The binder covered a mostly helical surface of FliS, the flagellar secretion chaperone from Desulfitobacteriaceae. Nonpolar side chains lay there alongside an aspartate, a histidine and other hydrogen-bonding groups. The structures and effects described here were all computed, by predicting each complex and assessing its interface, and none was measured.

Target sequence: MIAKQYKEAYLESTVFTSSPEKLTLLLYSHLVILIRQAQAGLEEKDLKKSHINIIKAKKLIINFENTLDQTYKIAADLLAMYEYMYRRLTEANLKKDWDILEEILSHARVLRDTWALAAKISKGQNNQLGS

Starting nanobody, numbered sequentially along the chain: QVQLQESGGGLVQAGGSLRLSCAASGRTRGINVMGWFRQAPGKEREFVAAVVLLSGNTYYADSVKGRFTISRDNAKNTVFLQMNSLKPEDTAVYYCAGTQDPLLVRLVEAYSYWGKGTQVTVSS

The predicted pose of the binder on its target:
Amino acid sequence: MIAKQYKEAYLESTVFTSSPEKLTLLLYSHLVILIRQAQAGLEEKDLKKSHINIIKAKKLIINFENTLDQTYKIAADLLAMYEYMYRRLTEANLKKDWDILEEILSHARVLRDTWALAAKISKGQNNQLGS
Amino acid sequence: QVQLQESGGGLVQAGGSLRLSCAASGRTRGINVMGWFRQAPGKEREFVAAVVLLSGNTYYADSVKGRFTISRDNAKNTVFLQMNSLKPEDTAVYYCAGTQDPLLVRLVEAYSYWGKGTQVTVSS
């Protein structure tokens, strides 16, 4: 029952993006890395490193927005989150604020982990679902 | 640390109404979705309603659509559940819950923060 609920939520979630499932997981994982590298830049007092990685993270978020099919209700929820993350990353860059980066890193990790979990559940039930 | 505090539960006759409130306090910036779950004795906790805080979109269990309305107060980190046309089968402990996950809003396992619950009893 729990796996069925995860599968239903995962299927609903995946119809709103045009990116292949594996690519989407890779891109969320990359977003996590970029934000962590921006934090590392601040810890090392290397503001150029922090800036560059924040810019790359913001560009990746724009790509996520561009792959949404906004006719689906759940895509609007993701768009709002992506827009929030973009704004906070801009603020973190202006203020050189490690705590804002930690907040956005937490959001990126949730997205990655949720996508990874749903993909595993889908694979475990692969070709036998229709029978 | 996030704390969720429910209020507004009680005893009501069938056909009546109640309004539940849930106030979130502490480090609430990580909460993207607030929702309500309920648990009747001997049953599993089930989804009732949720609101995605950034978008304002709402989600409802089929059993409550048209009768229950979830809403939020942007200024106070508070969500409300207006429960109309109450039935005896709505009797349960109602829990406020919060999650960072915007994708799995109906799934109890996705919620990380929970209130203590408030009893709603609907008499015949």

In the starting model, the binder's CDR2 gathered around target Lys73, Asp77, Ala80 and Met81. CDR3 reached from target Ser106, His107 and Thr114 across a nonpolar patch to the N-terminal helix. Each candidate was made from the best design so far, the incumbent, and compared with it.

G30L, in CDR1, was predicted to strengthen binding and was carried forward. Gly30 had made no stable contact, and the leucine only grazed target Ser106 and His107. Elsewhere, the backbone of binder Arg29 gained a hydrogen bond to target His107, while binder Pro102 and Leu104 met target Leu78 and Tyr10, respectively. The benefit may therefore have come largely from how the loops settled.

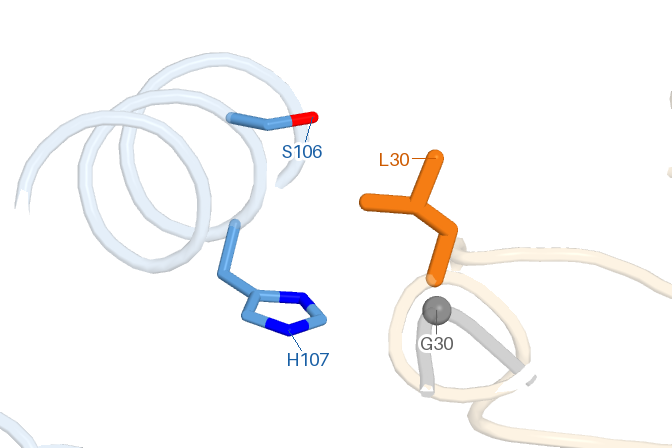
G30L beside target Ser106 and His107, with the old residue in gray, the new one in orange and target residues in blue. In every panel, a dashed line is a polar contact in that particular model; a bond that most other predictions lack is treated as absent in the text.

With Y59E, in CDR2, the modelled interface deteriorated sharply. The tyrosine had rested against target Lys73 and hydrogen-bonded to Asp77. Glutamate did neither and placed a negative charge near target Glu12, while CDR3 lost some packing. Both the missing ring and charge repulsion probably contributed.

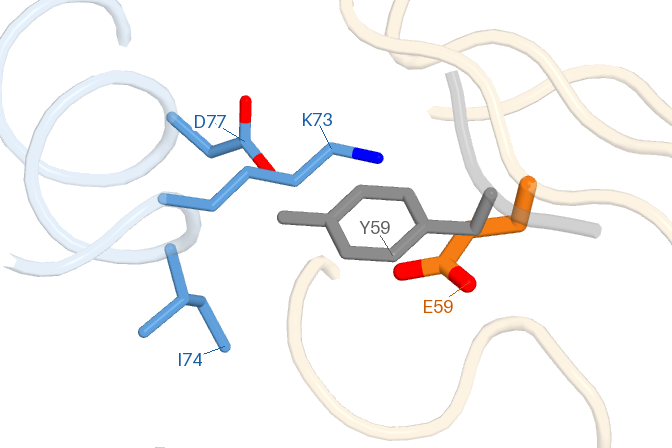
Y59E with target Lys73, Ile74 and Asp77.

The CDR3 edit L107G scored far below the incumbent. Leucine had lain against target Tyr6 and Tyr10, but the glycine candidate could not be placed reliably, so its contacts were unknown. Glycine frees the backbone as well as removing a side chain, and a looser loop was one possible cause.

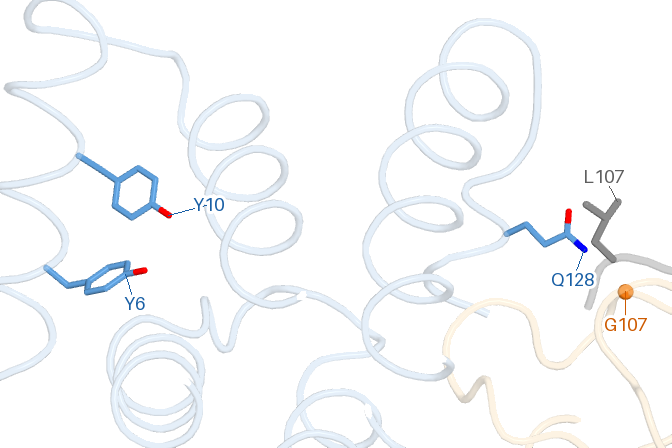
L107G with target Tyr6, Tyr10 and Gln128.

The predicted effect of S112D, also in CDR3, was negative. Neither serine nor aspartate held a lasting contact with the target. Other contacts shifted: binder Pro102 left target Leu78 and Met81, binder Leu104 traded target Tyr10 for Tyr6 and Ala9, and binder Asn32 gained a hydrogen bond to target His107. This suggested an indirect effect on the loop, without a clear cause.

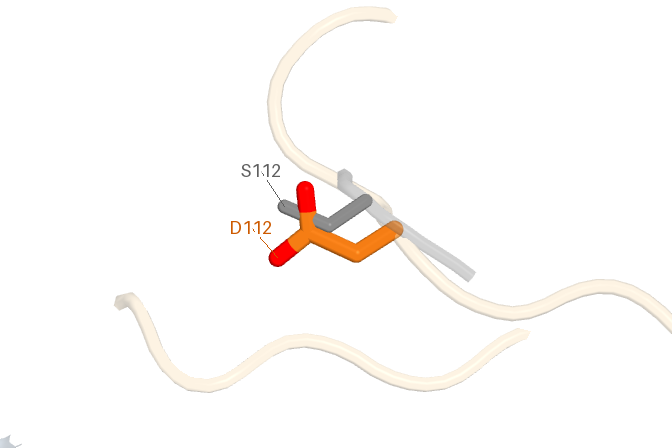
S112D, with no target residue near enough to be drawn.

L54V, in CDR2, was expected to hurt binding badly. Leucine had spanned target Ala80, Met81 and Tyr84, and the shorter valine no longer reached the tyrosine. The backbone bond from binder Arg29 to target His107 also disappeared, and a new salt bridge between binder Arg106 and target Glu12 evidently did not compensate. Nonpolar character alone seemed insufficient here.

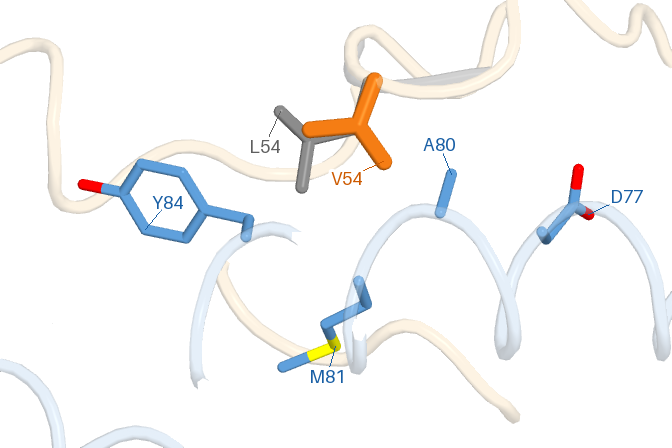
L54V with target Asp77, Ala80, Met81 and Tyr84.

At the same position, L54K was predicted to weaken binding greatly. No dependable pose emerged to show what replaced leucine's contacts with target Ala80, Met81 and Tyr84. Lysine had ample length, but its charged tip was plausibly a poor match for this largely nonpolar patch.

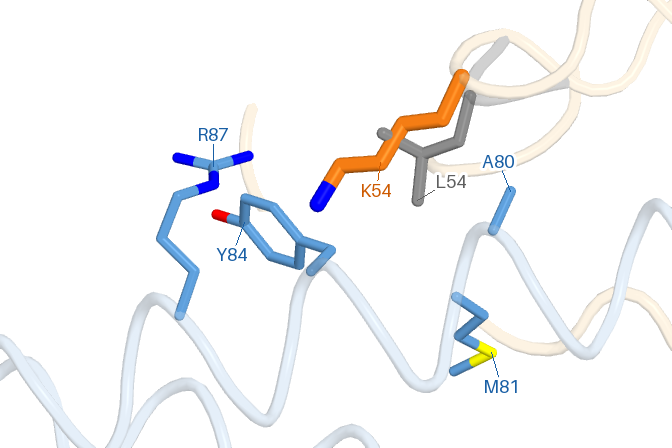
L54K, laid onto the incumbent's pose, with target Ala80, Met81, Tyr84 and Arg87.

The CDR1 candidate R29L fell far below the incumbent. Although the arginine sat near the like charge of target Arg88, it had packed against that residue and Glu103, hydrogen-bonded to Tyr84 and bonded through its backbone to His107. Leucine merely brushed target Tyr84, Glu103 and His107, and binder Leu104 and Leu107 lost target Tyr10. Arginine's reach and polar contacts apparently outweighed any repulsion.

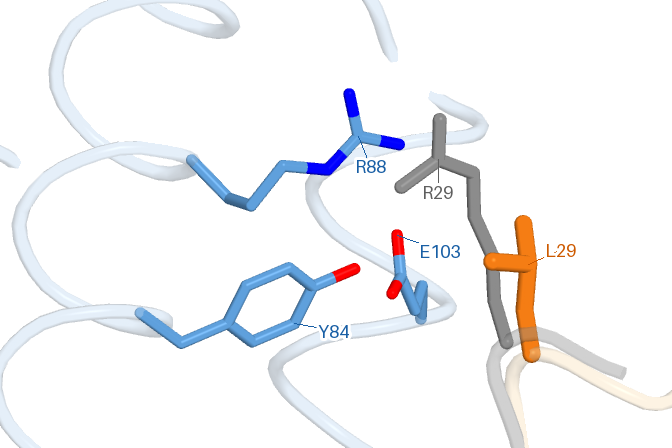
R29L with target Tyr84, Arg88 and Glu103.

L54M, back in CDR2, had a negative predicted effect, though a smaller one than valine or lysine. Methionine kept leucine's contacts with target Ala80, Met81 and Tyr84, but the backbone bond from binder Arg29 to target His107 was lost. Covering the whole patch may have limited the damage, with leucine's branched, less flexible shape still fitting better.

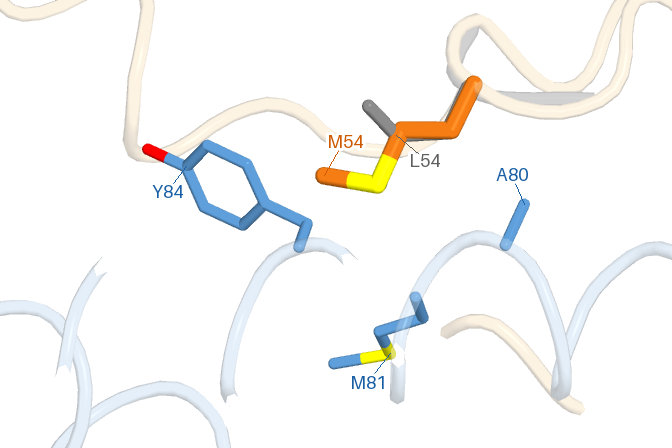
L54M with target Ala80, Met81 and Tyr84.

The charge reversal R106E, in CDR3, was predicted to weaken binding. Arginine had only skimmed target Glu12, and glutamate found no regular partner. Binder Pro102 and Leu103 lost target Leu78 and Trp115, respectively, while binder Leu104 moved from target Tyr10 to Tyr6. An acid in the vicinity of target Glu12 may have disturbed the neighbouring packing.

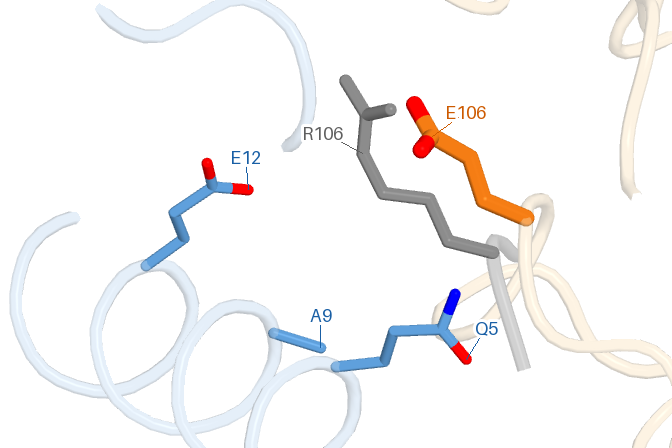
R106E with target Gln5, Ala9 and Glu12.

With N32I, in CDR1, the modelled interface improved, and the edit joined G30L in the incumbent. Asparagine had touched target Met81, whereas isoleucine lay against both Met81 and His107. A branched nonpolar side chain probably suited the space between the methionine and the histidine ring, even though binder Pro102 lost contact with target Leu78.

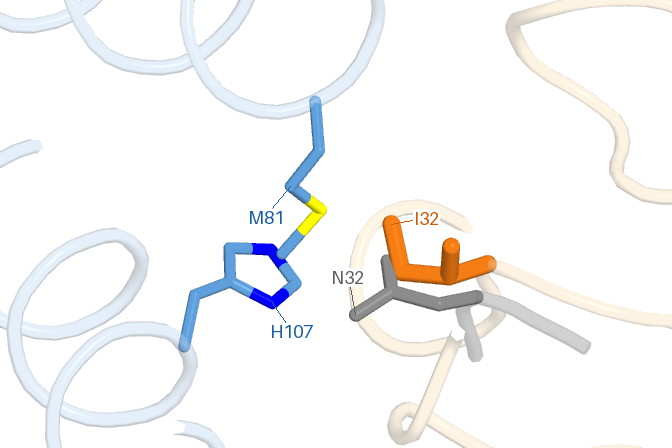
N32I with target Met81 and His107.

D101N, in CDR3, scored above that incumbent and was also kept. Like the aspartate, asparagine rested on target Val110 and hydrogen-bonded to Thr114, although it no longer packed against the threonine. No new contact explained the gain. One inference was that a neutral amide kept the bond while costing less to withdraw from water than a charged carboxylate.

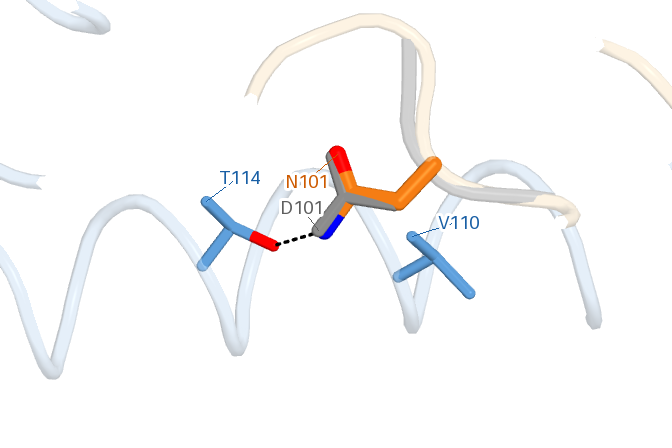
D101N with target Val110 and Thr114.

The predicted effect of L103S, further along CDR3, was strongly negative. Leucine had nestled among target Phe16, Ile74, Leu78, Leu111 and Thr114, and with serine the binder's placement became uncertain. A small polar side chain would leave that hydrophobic pocket unfilled, which suggested that the leucine served as an anchor.

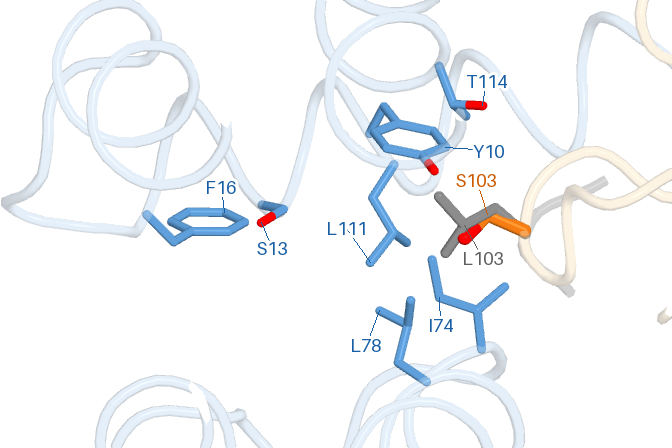
L103S with target Tyr10, Ser13, Phe16, Ile74, Leu78, Leu111 and Thr114.

Q100E, in the same loop, was expected to hurt binding. Glutamate retained glutamine's hydrogen bonds to target Ser106 and His107 and its packing against His107 and Val110, losing only the packing against Ser106. With shape and contacts so similar, the likelier cost was partial burial of a new charge.

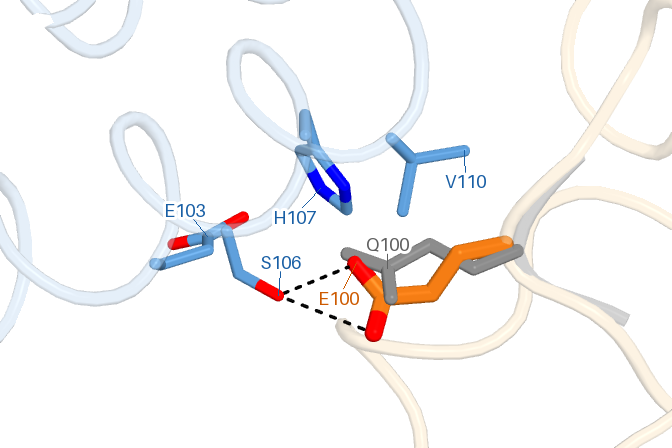
Q100E with target Glu103, Ser106, His107 and Val110.

The CDR3 candidate L107N scored about level with the incumbent and was not adopted. Leucine had by then been touching target Tyr6, Ala9 and Tyr10, while asparagine made no persistent contact. That packing thus appeared dispensable, and the earlier setback with glycine more likely reflected backbone flexibility than lost contacts.

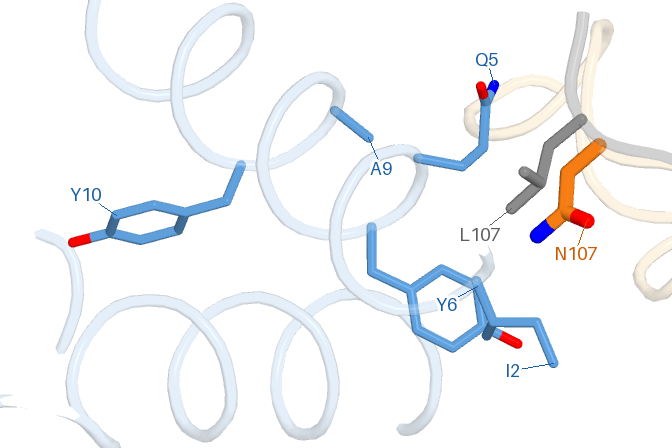
L107N with target Ile2, Gln5, Tyr6, Ala9 and Tyr10.

S55D, in CDR2, was predicted to weaken binding severely. Serine had sat against target Asp77 and hydrogen-bonded to it, and the aspartate candidate yielded no trustworthy pose. Replacing a hydroxyl donor with a carboxylate beside another carboxylate probably turned attraction into repulsion.

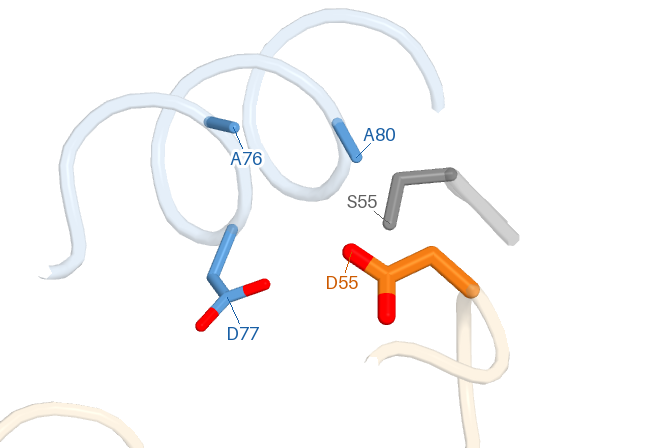
S55D with target Ala76, Asp77 and Ala80.

The best design overall was G30L/N32I/D101N, which scored far above the start and had a confidently predicted interface.

Final sequence: QVQLQESGGGLVQAGGSLRLSCAASGRTRLIIVMGWFRQAPGKEREFVAAVVLLSGNTYYADSVKGRFTISRDNAKNTVFLQMNSLKPEDTAVYYCAGTQNPLLVRLVEAYSYWGKGTQVTVSS

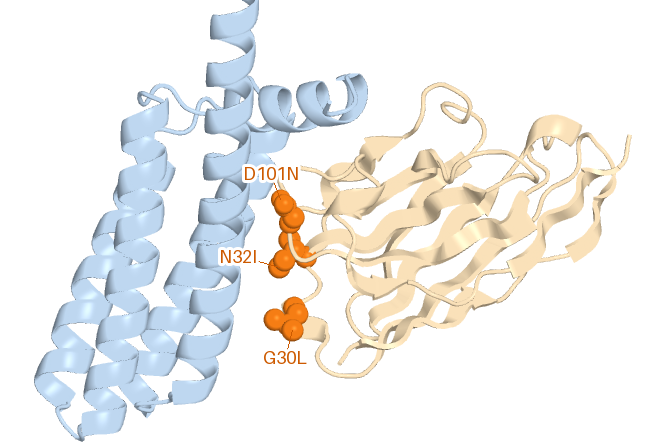
The whole final complex, with the target in pale blue, the binder in pale orange and the side chains of G30L/N32I/D101N as orange spheres.

On this target, the predictions favored leucine at binder position 103, in the pocket lined by target Phe16, Ile74, Leu78 and Leu111, and at binder position 54, across target Ala80, Met81 and Tyr84. Around target Asp77 they favored the hydrogen-bond donors of binder Ser55 and Tyr59, accompanied by Asn57, which was never varied. In CDR1 they preferred arginine at 29 and branched nonpolar residues at 30 and 32. Facing target Ser106, His107, Val110 and Thr114, neutral amides at binder positions 100 and 101 did better than the matching acids.

The predictions disfavored a new acidic side chain everywhere one was tried, at binder positions 55, 59, 100, 106 and 112. They also disfavored a small polar residue at 103 and a shorter, charged or more flexible one at 54. Binder position 107 tolerated asparagine in place of leucine, but glycine was a residue to avoid there.